A tyrosine near the end of a helix is the landmark of this site on a prophage protein from Escherichia coli. Around it lies a mostly helical surface that mixes nonpolar, acidic and basic side chains. The binder is a nanobody.

Target sequence: MTSKYTTNARKPGKEARHHIAVLRNLIMCEIDDFVAGLGQPGEPATPGEIHKELRRRIENAVDYVMNPND

Starting nanobody: QVQLVESGGGSVQAGGSLRLSCAASGNIRNFMIMGWFRQAPGKEREGVAALLVASRTAYYADSVKGRFTVSLDNAKNTVYLQMNSLKPEDTALYYCAALLTPVIGGRLRVEDVDYWGQGTQVTVSA

Backbone model:
Amino acid sequence: MTSKYTTNARKPGKEARHHIAVLRNLIMCEIDDFVAGLGQPGEPATPGEIHKELRRRIENAVDYVMNPND
Amino acid sequence: QVQLVESGGGSVQAGGSLRLSCAASGNIRNFMIMGWFRQAPGKEREGVAALLVASRTAYYADSVKGRFTVSLDNAKNTVYLQMNSLKPEDTALYYCAALLTPVIGGRLRVEDVDYWGQGTQVTVSA
Repeated sequence: MTSKYTTNARKPGKEARHHIAVLRNLIMCEIDDFVAGLGQPGEPATPGEIHKELRRRIENAVDYVMNPND
Repeated sequence: QVQLVESGGGSVQAGGSLRLSCAASGNIRNFMIMGWFRQAPGKEREGVAALLVASRTAYYADSVKGRFTVSLDNAKNTVYLQMNSLKPEDTALYYCAALLTPVIGGRLRVEDVDYWGQGTQVTVSA
């Protein structure tokens, strides 16, 4: 992170637009993979299990982009 | 430019363990999936393990499930393959692989790989 006091919210800079594009691709990858596995043995099956796993995948994608050094 | 460098290969007796490392460098934040392939002499290169880098969701070939574990240390840009309960049939040249585009279900094929490492030899003696 270059600054915690960034930035005019009107228009993100070039670096921010790149991070957003990467995040979008990661989220789509996670969703596509999750959906492809539904109904298979060992995969989430109940509404609660599905909710928990999908939330975990999305939170991890955000963390992965936002925390490049952890 | 992206570089993938494997290490940790070697010789071990059946039942033993090894941990392979793959250090990634360059513009690597666009990787969607990282994984491991292996190739025994006279055989086709086959997928061993795949890891979705964000969720850390892992997939394994049936022949290694329960024995191998893929993981990622994001701070070091390094993916690992922990190989336990090794068998002589695990003998192969092991390759690190990275994909820039999403694939579904962790079914890695050779043609889907965007970047390869040089390979590290694993030899398991009876």

Nothing here is measured in a lab: the structures are computed, and each effect is judged from how a prediction model rates the interface. Residues are numbered sequentially along each chain, not by an antibody scheme.

At the start, the nanobody's CDR2 lies across target L26, E30, D33, R56 and R57, while CDR3 meets target C29, D33 and A36. The tyrosine, target Y64, touches CDR1, CDR2 and the framework. Each variant is made from the running best and compared with it.

The first variant makes N30->S in CDR1, and predicted affinity is about the same. The asparagine only grazes target H18 and V22, and the serine has no steady contact, so there seems to be little at stake here. The starting design remains the running best.

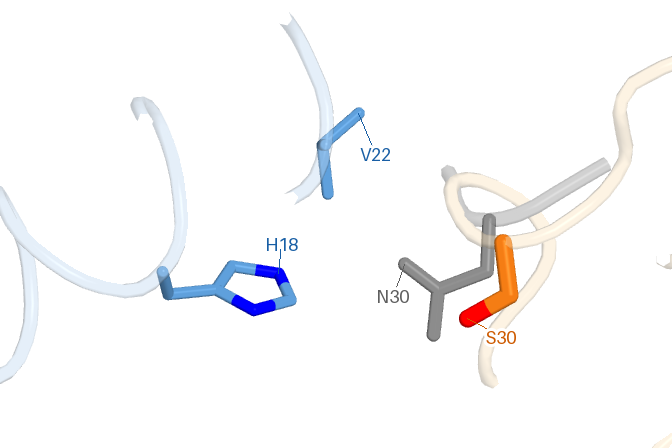
N30->S near target H18 and V22, with the old side chain in gray, the new one in orange and target residues in blue. The close-ups each come from a single predicted structure, whose polar contacts are dashed; the text goes by what most predictions agree on, which may be fewer bonds.

L52->R in CDR2 has a positive predicted effect. The leucine rests against target C29, E30 and D33, offering only a nonpolar surface to the acids. The arginine forms salt bridges with E30 and D33 and a hydrogen bond to the backbone of C29. Matching these charges probably outweighs the cost of sitting near the positive target R57. Elsewhere, binder Y59 gains a hydrogen bond to target R57, while binder M32 and A54 lose some packing. The edit is carried forward.

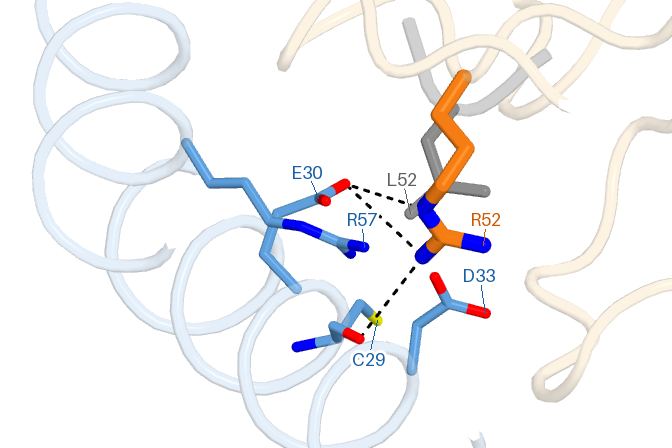
L52->R with target C29, E30, D33 and R57.

With A54->N in CDR2, predicted affinity is much lower. The alanine sits against target L26 and Y64, and the asparagine keeps those contacts while adding a hydrogen bond to target E30. The contacts do not explain the loss, though a larger, polar group may fit poorly in this nonpolar spot. A54 stays.

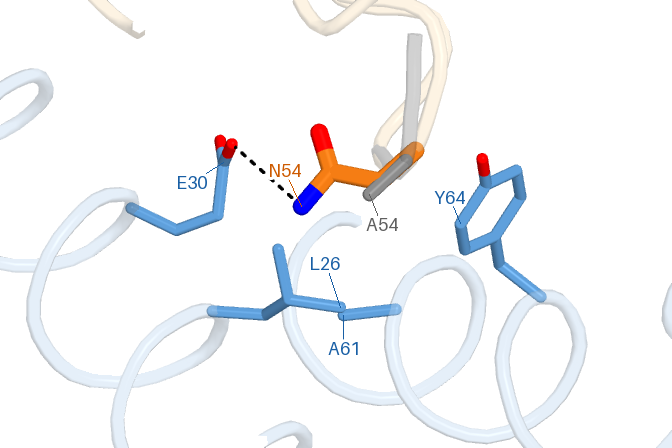
A54->N among target L26, E30, A61 and Y64.

The next variant combines T57->S and Y59->E in CDR2 with G106->I in CDR3, and the predicted effect is strongly negative. In the running best, binder T57 hydrogen-bonds to target R56, binder Y59 does so to target D33 and R57, and binder G106 only brushes D33. The variant cannot be placed reliably on the target. Trading the tyrosine ring for an acid beside D33 is a plausible cause, but no edit is isolated, and all are dropped.

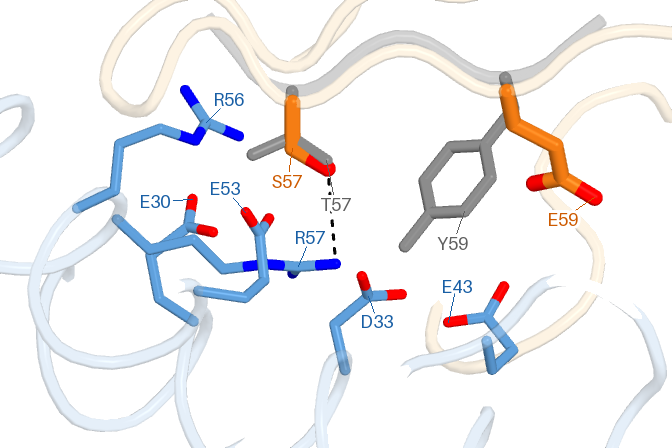
T57->S and Y59->E near target E30, D33, R56 and R57.

G105->R in CDR3 gives higher predicted affinity. The glycine offers just a backbone hydrogen bond to target D33. The arginine keeps it, lies along target D33, A36 and G37, and reaches a salt bridge with E43 in a target loop. Its length apparently lets it use surface that glycine leaves uncovered. This variant becomes the running best.

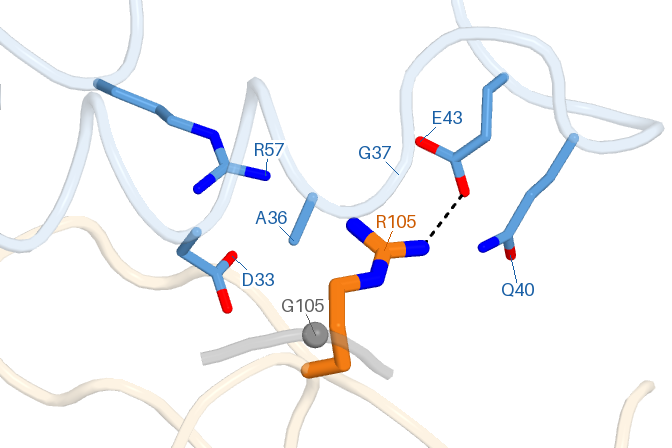
G105->R with target D33, A36, G37 and E43.

Together, R29->N in CDR1, R56->I in CDR2 and I104->L in CDR3 have a positive predicted effect. Binder R29 hydrogen-bonds to target Y64 and leans on it and on P68, whereas N29 hardly reaches Y64. Binder position 56 exchanges a salt bridge with target D70 for a backbone hydrogen bond to target R56. L104 covers target D32 and D33 as the isoleucine does.

Away from these edits, binder A54 gains a backbone-to-backbone hydrogen bond with target A61, and framework N77 picks up target N69. The nanobody may be settling into a better fit, though no single edit can take the credit. All three are kept.

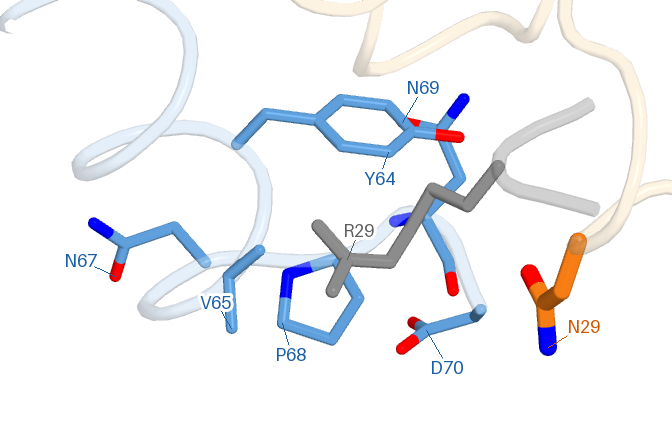
R29->N beside target Y64, P68, N69 and D70.

R105->Y in CDR3 leaves predicted affinity essentially unchanged. The arginine's salt bridges, by now with both target D33 and E43, disappear. The tyrosine keeps the backbone bond to D33, lies against target A36, G37, Q40 and E43, and hydrogen-bonds to E43. Reach and a polar tip therefore seem able to stand in for positive charge. The running best retains R105.

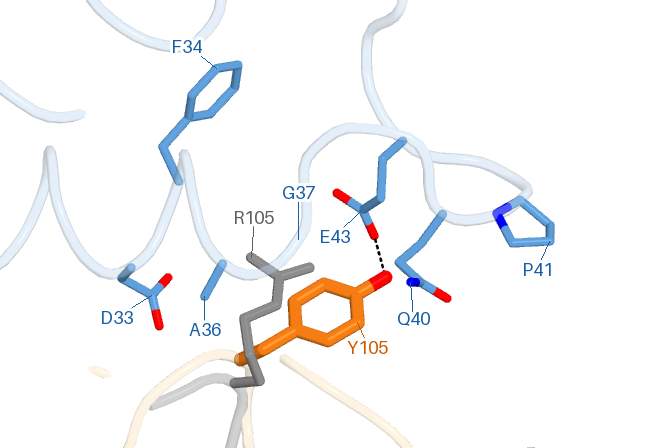
R105->Y with target D33, A36, G37, Q40 and E43.

For R105->I at the same position, the predicted effect is large and negative. The arginine stretches from target D33 to E43, while the isoleucine variant has no dependable modelled pose. Lost reach is unlikely to be the whole reason, since earlier designs manage with glycine. Isoleucine branches right next to the backbone and may crowd the loop where it bonds to D33. The edit is discarded.

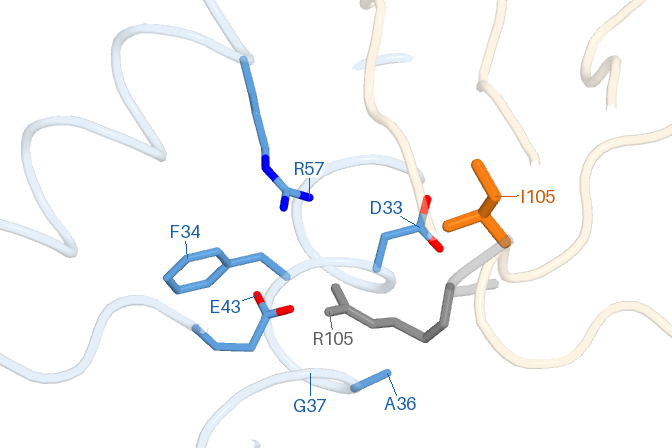
R105->I near target D33, A36, G37 and E43.

S55->K in CDR2 sends predicted affinity far lower. The serine is tucked between target E30 and R57, hydrogen-bonding to E30 while its backbone bonds to target R56 and N60. No trustworthy complex emerges with lysine. Although its charge could complement E30, it is probably too long for the space and too close to the target's arginines. S55 remains.

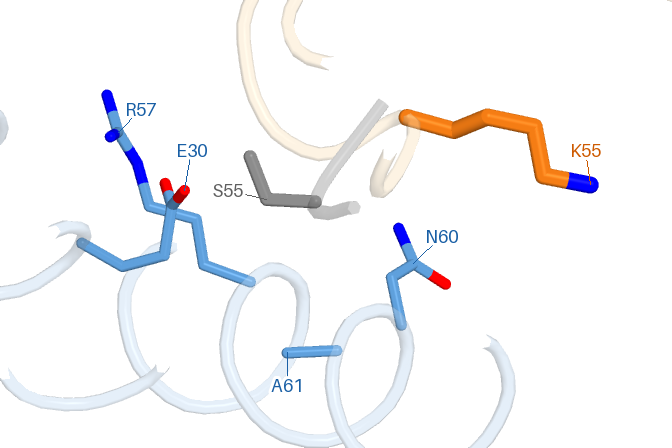
S55->K laid onto the earlier design's pose, with target E30, R57, N60 and A61.

After R105->V in CDR3, predicted affinity is much lower. The placement of the nanobody becomes uncertain, so nothing can be said to replace the arginine's contacts with target D33, A36, G37 and E43. Valine branches at the same point as isoleucine, which supports the idea that this shape suits the position badly. R105 is kept.

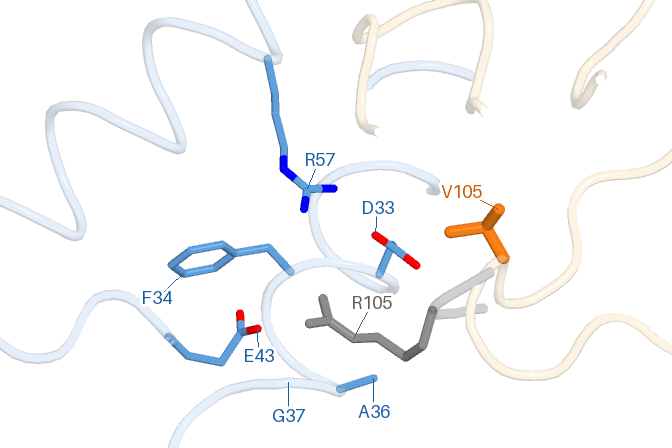
R105->V laid onto the earlier design's pose, near target D33, A36, G37 and E43.

T57->D in CDR2 has a strongly negative predicted effect. The threonine hydrogen-bonds to target R56 and rests on target R57, and the aspartate variant finds no convincing pose. An acid looks like a natural partner for those arginines, but target E30 and E53 are also nearby and may repel it. Losing the threonine's snug shape could matter too. The running best is unchanged.

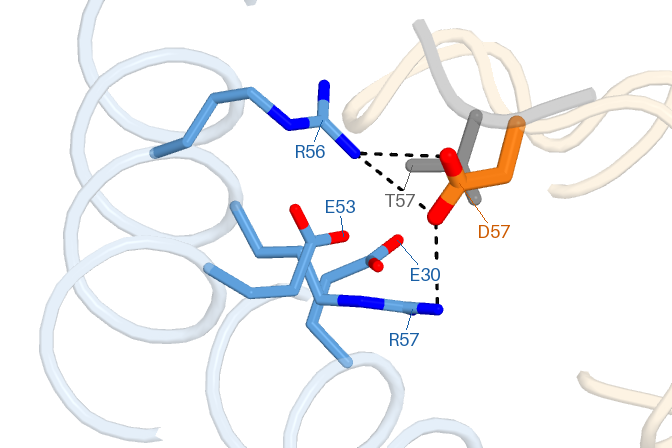
T57->D among target E30, E53, R56 and R57.

A variant carrying R52->Y, S55->E and T57->N, all in CDR2, has far lower predicted affinity. It removes the arginine that pairs with target E30 and D33, along with the hydroxyls that bond to target E30 and R56. It also puts an acid where serine meets E30. Without a reliable pose or separate tests of these edits, the loss cannot be assigned to any one of them. None is kept.

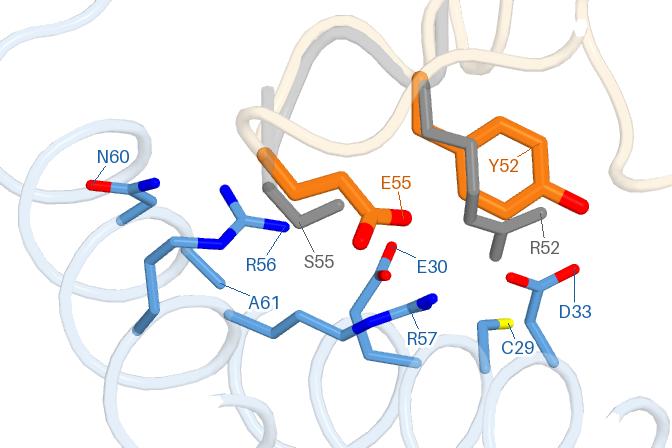
S55->E and R52->Y laid onto the earlier design's pose, with target C29, E30, D33, R56 and R57.

I56->R restores the starting residue at this CDR2 position, and the predicted effect is neutral. The isoleucine bonds to target R56 through its backbone, while the arginine only skims target R56 and N60. This side chain seems to matter little, which suggests that the earlier three-edit gain owes more to R29->N, I104->L or both. I56 stays in the running best.

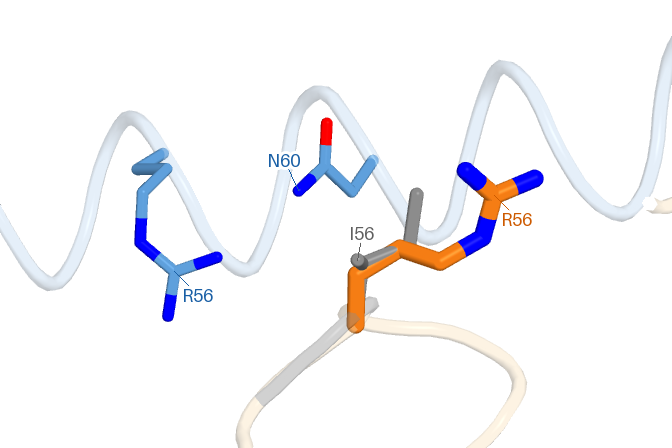
I56->R beside target R56 and N60.

With V53->Y in CDR2, predicted affinity is lower. Valine and tyrosine both sit against target Y64, so the ring finds no new partner, and framework N77 loses its packing against target N69. The extra bulk may nudge this edge of the interface apart. V53 is retained.

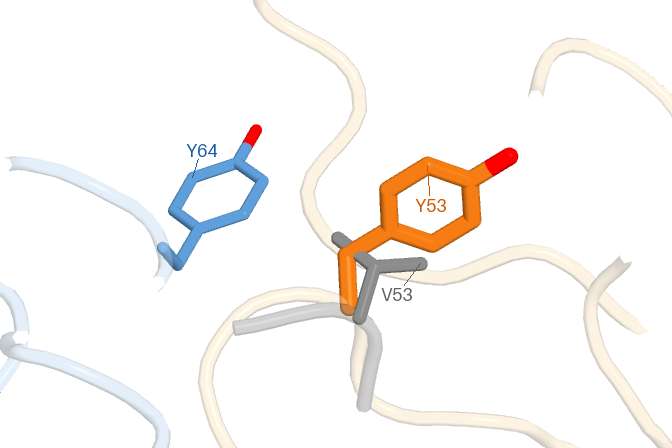
V53->Y next to target Y64.

The predicted effect of F31->R in CDR1 is strongly negative. The phenylalanine makes only glancing contact with target Y64, yet the arginine variant cannot be positioned with confidence. Target contacts do not account for this. One possibility is that the ring supports the nanobody's own loop structure. The edit is not carried forward.

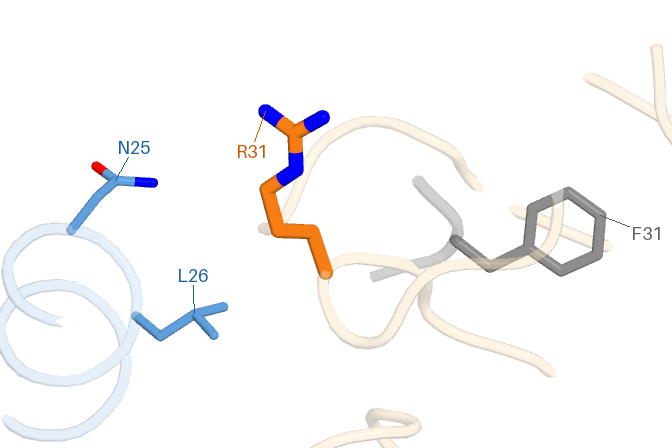
F31->R laid onto the earlier design's pose, near target N25 and L26.

T57->F in CDR2 gives much lower predicted affinity. Phenylalanine cannot make the threonine's hydrogen bond to target R56, needs more room beside target R57, and yields no well-defined complex. Read with the aspartate result, this suggests a preference for a small, uncharged, polar residue. T57 stays.

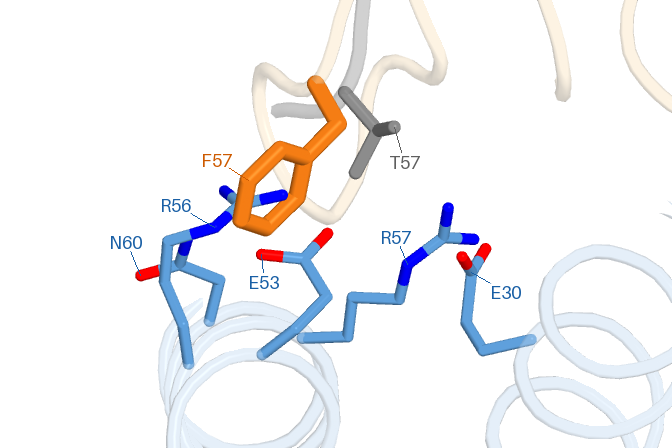
T57->F laid onto the earlier design's pose, with target E30, E53, R56, R57 and N60.

The best design overall carries R29->N, L52->R, R56->I, I104->L and G105->R. Its predicted affinity is far higher than that of the starting nanobody, and its interface is modelled with confidence.

Final nanobody: QVQLVESGGGSVQAGGSLRLSCAASGNINNFMIMGWFRQAPGKEREGVAALRVASITAYYADSVKGRFTVSLDNAKNTVYLQMNSLKPEDTALYYCAALLTPVLRGRLRVEDVDYWGQGTQVTVSA

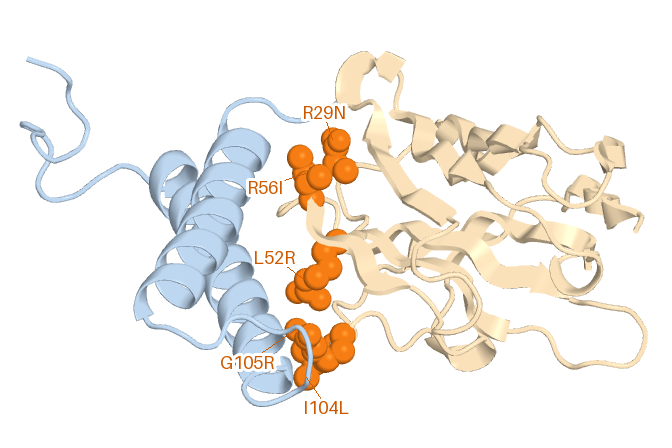
The whole final complex, with the target in pale blue, the nanobody in pale orange and the side chains that differ from the start as orange spheres.

Against this target, the predictions favor long side chains with polar ends facing the acidic E30, D33 and E43. Arginine at binder position 52 pairs with E30 and D33, and either arginine or tyrosine at 105 reaches E43 while keeping the backbone bond to D33. Binder Y59 and L104 complete the cover over D33.

The middle of CDR2 is predicted to do best with small residues: nonpolar V53 and A54 at the patch formed by target L26, A61 and Y64, and hydroxyl-bearing S55 and T57 among target E30, R56 and R57. Binder positions 30 and 56 tolerate the edits tried. The predictions argue against extra bulk at binder 53 or 54, large or charged residues at 55 or 57, isoleucine or valine at 105, and arginine in place of F31.